Interviewer: Our target is a CSD domain-containing protein from Chloroflexota: MNYRDEYHVCEQCGKKFVFRVEEQRTQAELGFEVNTPSRCPKCRQQSEPEPGLRPGIVKFYDQSKGFGFIIEQSGAEVFFHRTGITGDVDAVTQEHAEVWYELEMTDRGPQAINVMSRV

The starting binder is a nanobody: EVQLVESGGGLVQPGGSLRLSCAASGSLGSIIYEAWYRQAPGKGRELVAGIFMNGYAEYADSVKGRFTISRDNAKNTLYLQMNSLRPEDTAVYYCAFDIYDARDGRVYEYWGQGTLVTVSS

In silico complex, binder last:
């Protein structure tokens, strides 16, 4: 696929930002649809993340302690705990599971909540 | 490298209180789980209390309502407030941190050297 840098306006701060080829390629390589982010990278790192469901892929889940990490569309990784899973636990705790999730801030950074199967 | 140092142990009478501290130093990545374990003489090591990155805390049934786990992120210090102590709480108490290193995708477990708590008349 031939991707190009895309120039967009952040819905939160109004500044222009670039949706880099590297991020687009990462989304595609991870199996996501390539979608323009609504906020610039700086605003996406704010303490109050944008609400709403996001697509992700479970990197791994530790059955004994009940936590795992989700690969975000950006390629970054976010922690989730078993208490944040909704619906079919077995479906979302598999390595490479395709999930929906929301972000919530904690005193240690963001976590994924409302983690549920996309399929 | 991560180092954990426990303090606050000692001799206390039944019904008394102690507060354990675990000071963490070194290259702290993503701390995902912080816990206190204890080991009485002749017994295996058991989980006493743990707290996850998201603040969810869990406790052994034998200490629920008496012990409280907490943390101070600014000081990189984990605490265990132990109230209404009983002789069966006598043990060496260890802190442990599970740390995720995103560079290699692995969870590493670090342990302190322990602090002795003796509950006796």
């Amino acid at each position: 696929m031939n991707y190009r840098d895309e120039y967009h306006v952040c819905e939160q701060c109004g500044k222009k930002f670039v949706f880099r080829v590297e991020e687009q390629r990462t989304q595609a390589e991870l199996g996501f649809e390539v979608n323009t982010p609504s906020r610039c990278p700086k605003c996406r790192q704010q303490s109050e993340p944008e609400p709403g469901l996001r697509p992700g892929i479970v990197k791994f889940y530790d059955q004994s302690k009940g936590f795992g990490f989700i690969i975000e569309q950006s390629g970054a990784e976010v922690f989730f705990h078993r208490t944040g899973i909704t619906g079919d636990v077995d479906a979302v705790t598999q390595e490479h599971a395709e999930v929906w999730y929301e972000l919530e801030m904690t005193d240690r950074g963001p976590q994924a909540i409302n983690v549920m199967s996309r399929v | 490298e991560v180092q954990l140092v426990e303090s606050g142990g000692g001799l206390v009478q039944p019904g008394g209180s102690l507060r354990l501290s675990c000071a963490a130093s070194g290259s702290l990545g993503s701390i995902i789980y912080e816990a206190w374990y204890r080991q009485a003489p002749g017994k295996g090591r058991e989980l006493v209390a743990g707290i996850f990155m998201n603040g969810y805390a869990e406790y052994a049934d034998s200490v629920k309502g008496r012990f409280t786990i907490s943390r101070d992120n600014a000081k990189n210090t984990l605490y265990l407030q132990m109230n209404s102590l009983r002789p069966e709480d006598t043990a060496v108490y260890y802190c442990a941190f599970d740390i995720y290193d995103a560079r290699d995708g692995r969870v590493y477990e670090y342990w302190g050297q322990g602090t002795l708590v003796t509950v006796s008349s």

Where do they meet?

Designer: On target strands carrying Phe60, Phe67, Phe69, Phe79 and His81, bordered by polar residues, including Lys65 and Arg108 in loops. Numbering runs sequentially along each chain, without an antibody scheme. Every structure and outcome here is computed, and none is experimentally confirmed.

Interviewer: The binder's Met53, in CDR2, rests against target Phe79, Arg108 and Gly109. What would you anticipate from M53L?

Designer: An improvement in predicted binding, so this becomes the baseline. Leucine gives up Gly109 but keeps the other two partners, and its less flexible side chain may fit them better.

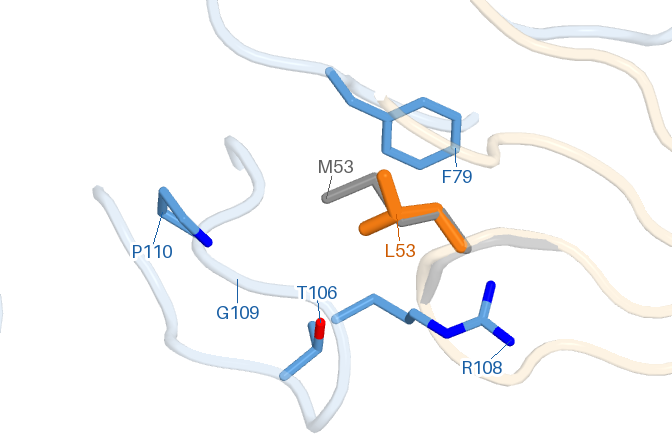
M53L beside target Phe79 and Arg108, with the old side chain gray, the new one orange and target residues blue. Each close-up shows one of several predicted models, with close polar atoms joined by dashes; the description keeps to bonds found in a majority of the models.

Interviewer: Next door, Asn54 touches target Phe79 and His81 and hydrogen-bonds to Gln111. Suppose N54L is introduced?

Designer: Predicted binding weakens sharply, and no reliable bound arrangement emerges. Leucine's side chain cannot make that hydrogen bond, which may be why.

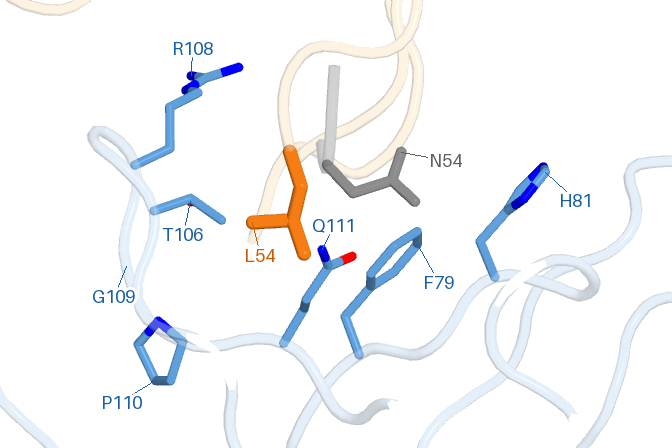
N54L with target Phe79, His81 and Gln111.

Interviewer: Ile32 in CDR1 meets target Phe67, Phe69 and Phe79, while Val107 in CDR3 meets Phe60 and Phe67. Would I32W/V107F outcompete the baseline?

Designer: No, it is predicted to lose. Phe107 keeps the same partners, while Trp32 trades Phe69 for Lys65. Some contacts form elsewhere, but Asn54's hydrogen bond goes, as does binder Asp98's salt bridge to target Lys65. Added bulk may shift the binder, though neither mutation can be blamed alone.

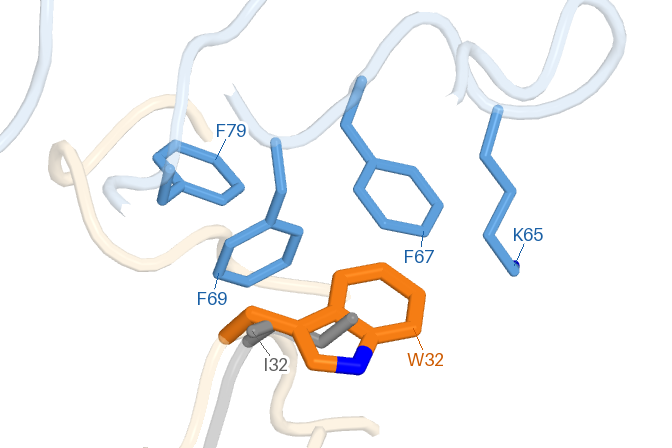
I32W with target Lys65, Phe67, Phe69 and Phe79.

Interviewer: Tyr33 in CDR1 lies against target Lys65. What does Y33D do to the strength of the complex?

Designer: It weakens the modelled complex, despite a new salt bridge. Binder Asp98 and Glu109 already pair with that lysine, so a third acid may not repay the lost aromatic packing.

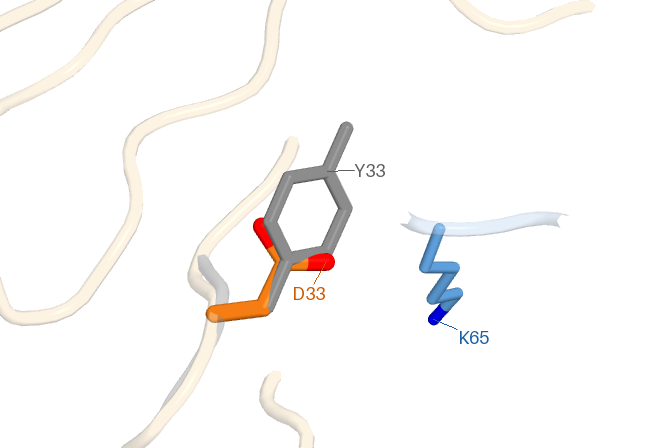
Y33D beside target Lys65.

Interviewer: Binder Leu53 sits against target Phe79 and Arg108. Is L53E beneficial, detrimental or neutral?

Designer: Highly detrimental in the prediction, with no dependable placement of the binder. Even with an arginine nearby, burying a charge against phenylalanine is probably too costly.

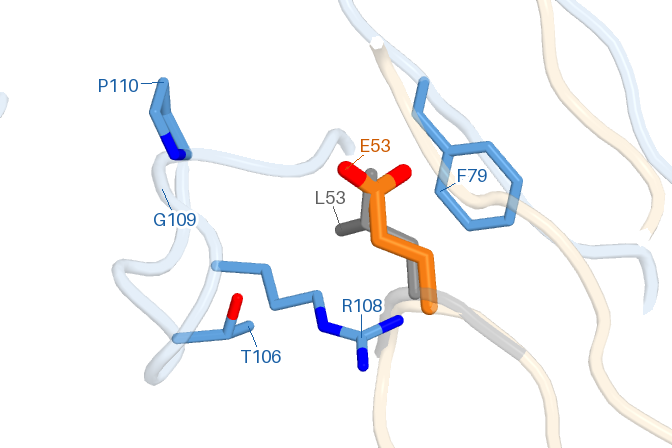
L53E with target Phe79 and Arg108.

Interviewer: What about L53V, against those same two residues? Is it worth making?

Designer: Probably not, as binding is predicted to fall steeply. Valine still touches both, while binder Tyr100 loses its packing against target Glu77. A shorter side chain that branches near the backbone may fill this space poorly.

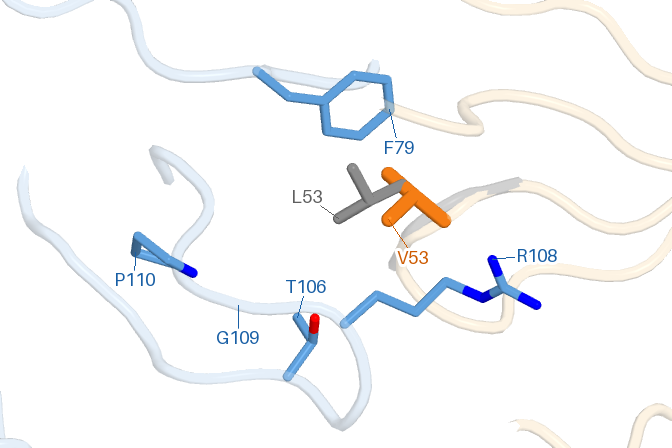
L53V with target Phe79 and Arg108.

Interviewer: Back to binder Ile32, on target Phe67, Phe69 and Phe79. What do you expect from I32A?

Designer: Better predicted binding, and it joins M53L in the baseline. Alanine loses Phe69, but binder Phe52 now reaches target Phe67, and binder Asp98 settles against Lys65. A smaller residue may let its neighbours approach more closely.

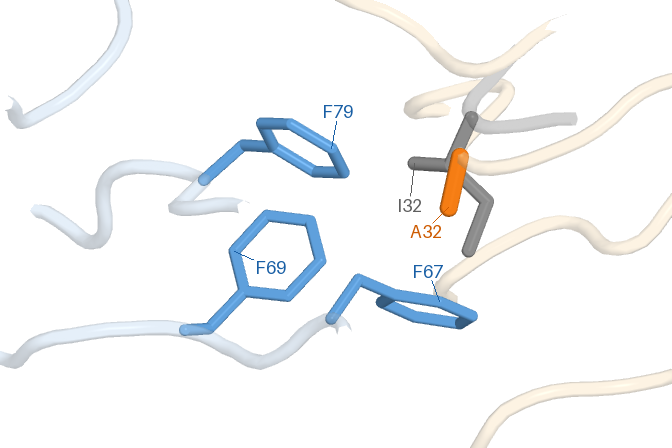
I32A with target Phe67, Phe69 and Phe79.

Interviewer: Binder Asn54 contacts target Phe79, His81 and Gln111. What would happen with N54D?

Designer: Binding is expected to weaken greatly. Aspartate has a similar shape, yet loses the His81 contact and the hydrogen bond to Gln111. The site seems to prefer a neutral amide, which can donate a hydrogen bond.

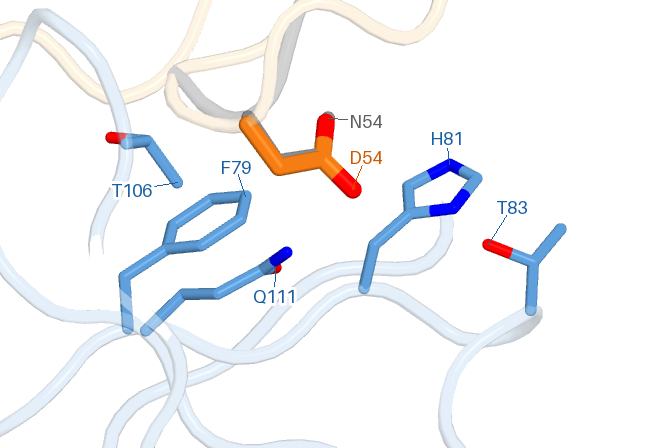
N54D with target Phe79, His81 and Gln111.

Interviewer: Binder Leu53 still meets target Phe79 and Arg108. Would reverting it with L53M beat the baseline?

Designer: No, the prediction puts it behind. Methionine regains target Gly109, but leucine's apparent advantage in fit holds with Ala32 present. Touching more residues need not help.

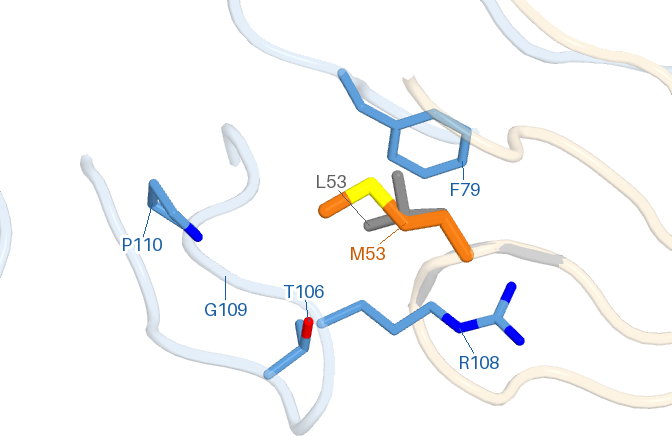
L53M with target Phe79, Arg108 and Gly109.

Interviewer: Glu34 in CDR1 forms a salt bridge with target Arg108. How does E34W affect the complex?

Designer: It greatly reduces its computed strength. Tryptophan lies against the arginine without balancing its charge, and the binder's framework Arg71 stops touching that residue. Binder Asp98 also ends up near the like-charged target Asp62. The lost salt bridge is probably the main cost.

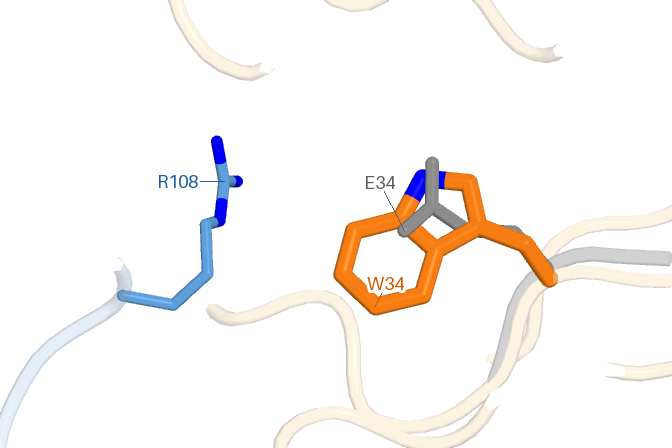
E34W beside target Arg108.

Interviewer: Phe52 in CDR2 touches target Lys65, Phe67, Phe79 and His81. Tyr100 in CDR3 touches target Phe60 and Phe69 and hydrogen-bonds to Lys59 and Glu77. How would you label F52L/Y100F?

Designer: Strongly detrimental to predicted binding. Leu52 loses Lys65, and Phe100 gains target Ile71 but, lacking a hydroxyl, drops both hydrogen bonds. Binder Asn54 and Tyr56 lose some packing too. Either mutation, or both, could be responsible.

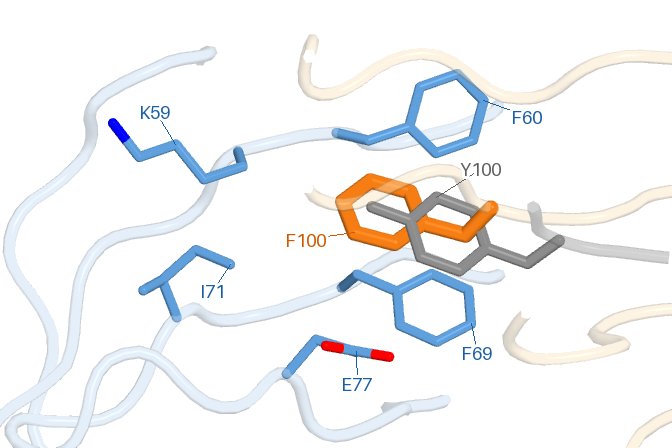
Y100F with target Lys59, Phe60, Phe69, Ile71 and Glu77.

Interviewer: Ile31 in CDR1 only grazes target Arg108. Is I31L worthwhile?

Designer: Probably not, since binding is predicted to fall. Leucine makes fuller contact with Arg108, so the contacts don't explain the decline.

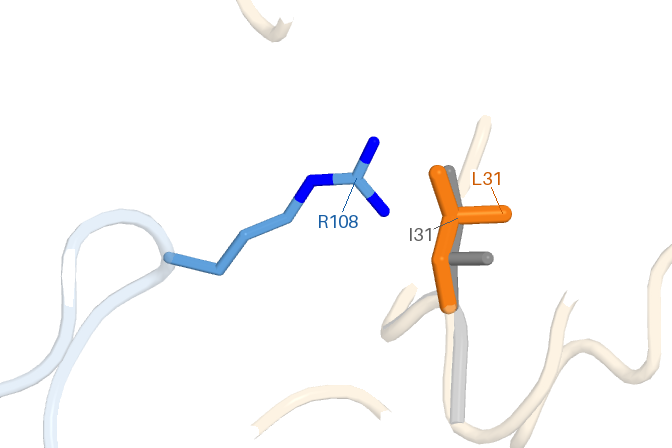
I31L beside target Arg108.

Interviewer: Ser30 in CDR1 touches target Phe69, and Gly105 in CDR3 just brushes target Lys59. What do you anticipate for S30V/G105N?

Designer: A decline in modelled binding. Val30 keeps Phe69, and Asn105 rests against Lys59. Losing glycine's flexibility might strain the loop, but this variant doesn't separate the two effects.

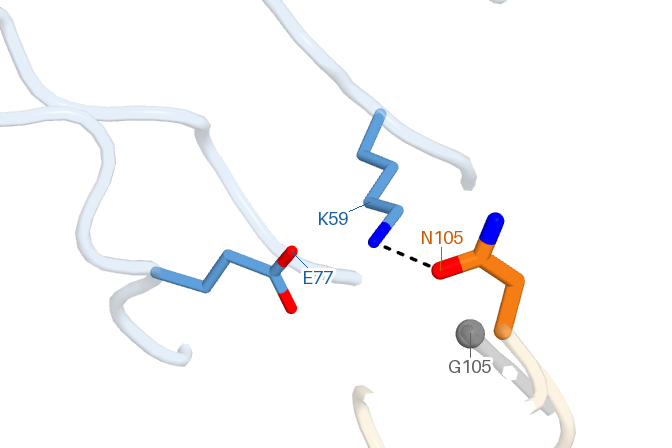
G105N with target Lys59 and Glu77.

Interviewer: Binder Ile31 skims target Arg108, and Tyr56 in CDR2 lies against target His81 and Thr83. Suppose the binder carries I31P/Y56W?

Designer: Binding is expected to weaken. Both positions keep their contacts, and binder Ala32 gains target Phe69, so the contacts offer no clear cause.

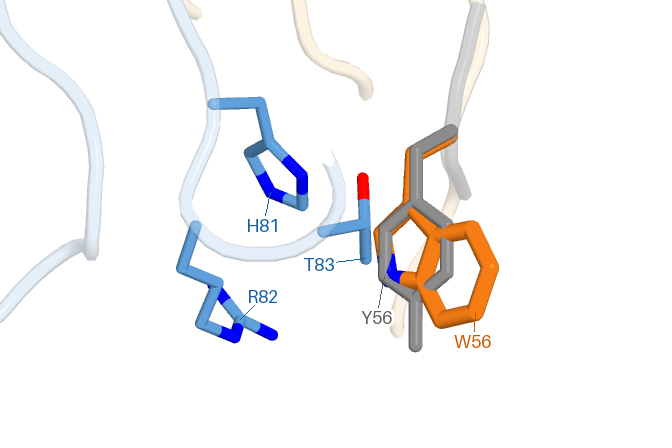
Y56W with target His81, Arg82 and Thr83.

Interviewer: Would N54S, replacing the binder's hydrogen-bond partner for target Gln111, outcompete the baseline?

Designer: No, it is predicted to lose. Serine only grazes target Phe79, His81, Thr106 and Gln111, and binder Glu58 loses its salt bridge to target Arg82. Being neutral and polar may make serine less damaging than leucine or aspartate, but it seems too short.

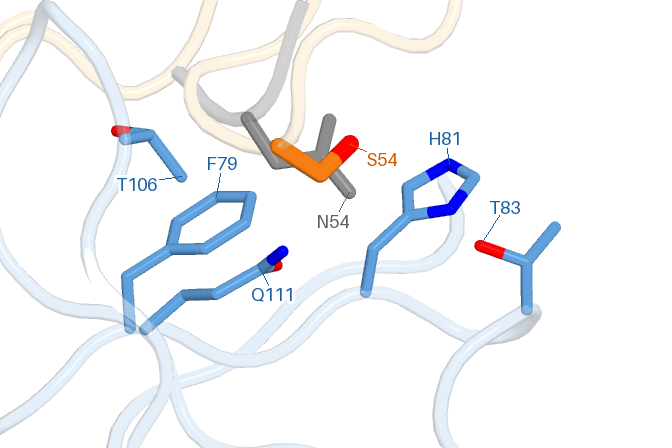
N54S with target Phe79, His81, Thr106 and Gln111.

Interviewer: Binder Ala32 nestles against target Phe67 and Phe79. What does A32E do to the complex?

Designer: It weakens it severely in the prediction, leaving no trustworthy structure to inspect. A larger, charged side chain probably suits this aromatic patch badly.

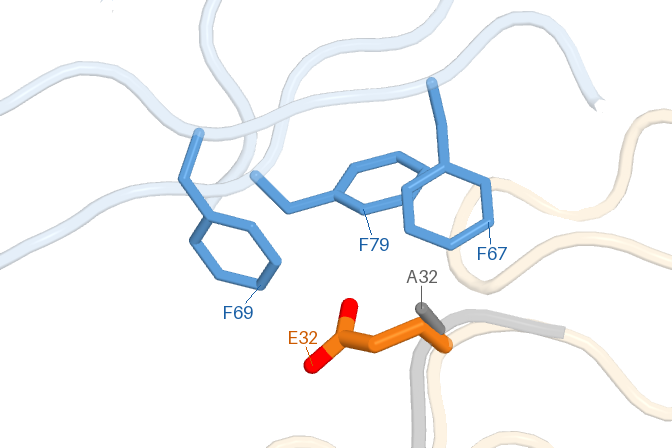
A32E with target Phe67, Phe69 and Phe79.

Interviewer: Binder Ser30 contacts target Phe69. Is S30L beneficial, detrimental or neutral?

Designer: Neutral for predicted binding, so the baseline keeps serine. Leucine also touches Phe69, suggesting that extra hydrophobic surface alone gains little here.

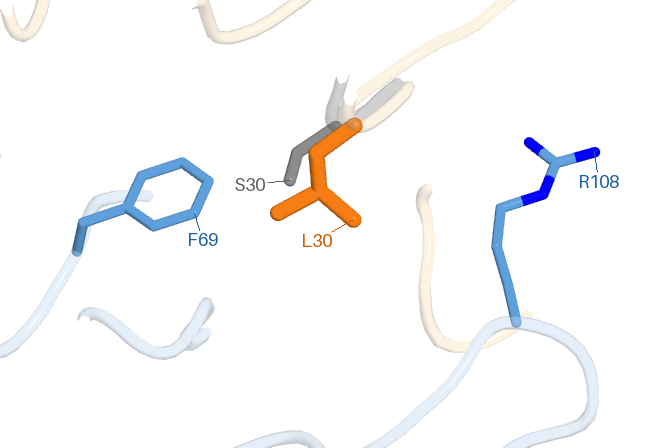
S30L with target Phe69 and Arg108.

Interviewer: Binder Ser30 and Tyr100 share target Phe69, and the tyrosine also engages Lys59, Phe60 and Glu77. Is S30I/Y100H worth making?

Designer: Probably, yes. A gain is predicted, and both mutations enter the baseline. Both residues touch Phe69, and His100 keeps a hydrogen bond to Glu77 while giving up Lys59 and Phe60. Binder Ala32 and Val107 now reach Phe69 too, and Leu53 reaches target Thr106. Closer packing around Phe69 may explain the gain, but the credit belongs to the pair.

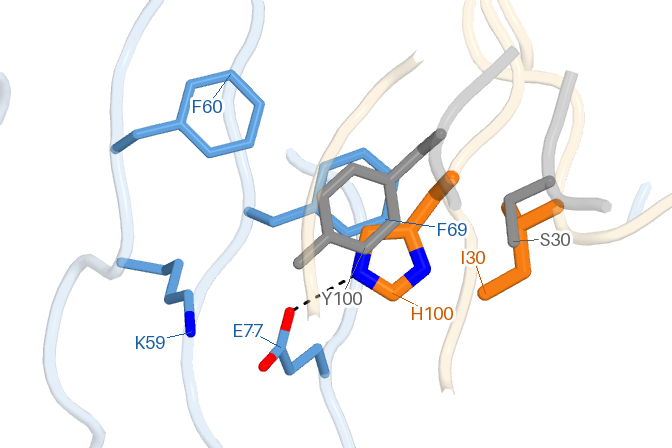
S30I/Y100H with target Lys59, Phe60, Phe69 and Glu77.

Interviewer: With binder Leu53 against target Phe79, Thr106 and Arg108, what would you expect from L53I?

Designer: A large drop in predicted binding. Packing against Thr106 gives way to a backbone hydrogen bond, and binder Asn54 loses Phe79. Isoleucine, like valine, branches next to the backbone, which suggests that shape is the problem.

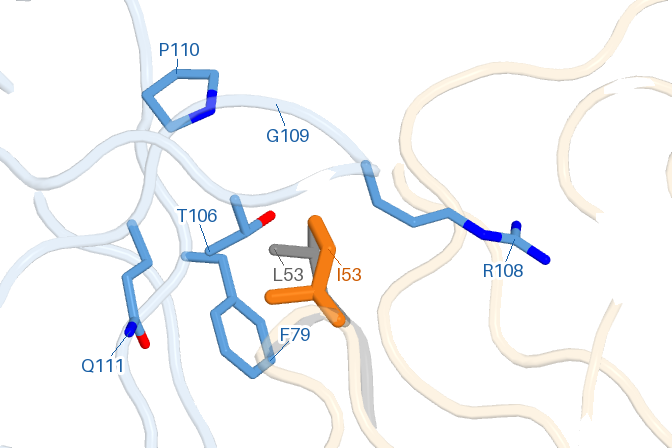
L53I with target Phe79, Thr106 and Arg108.

Interviewer: Which design comes out best overall?

Designer: The S30I/I32A/M53L/Y100H variant, which has a confidently modelled interface and is predicted to bind far better than the starting nanobody: EVQLVESGGGLVQPGGSLRLSCAASGSLGIIAYEAWYRQAPGKGRELVAGIFLNGYAEYADSVKGRFTISRDNAKNTLYLQMNSLRPEDTAVYYCAFDIHDARDGRVYEYWGQGTLVTVSS

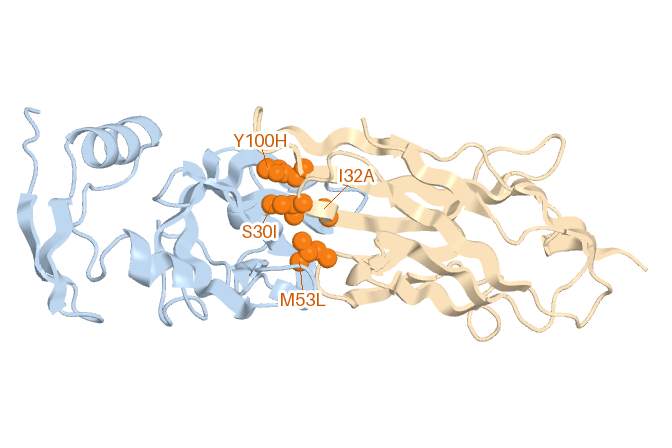
The final complex, with the target pale blue, the binder pale orange and the S30I/I32A/M53L/Y100H side chains as orange spheres.

Interviewer: So what does this target want from a binder?

Designer: The predictions favor a close fit over its phenylalanines: a small alanine at binder position 32, leucine at 53, and Ile30 together with His100, with Phe52 and Val107 retained alongside. Around that core, they favor keeping binder Asn54 for its hydrogen bond to target Gln111, Glu34 for its salt bridge to target Arg108, and an aromatic Tyr33 against target Lys65.

They argue against acids at binder positions 32, 33, 53 and 54, against valine or isoleucine at 53, and against enlarging 32 and 107 together. On this surface, side-chain shape and well-placed polar groups appear to matter more than added bulk.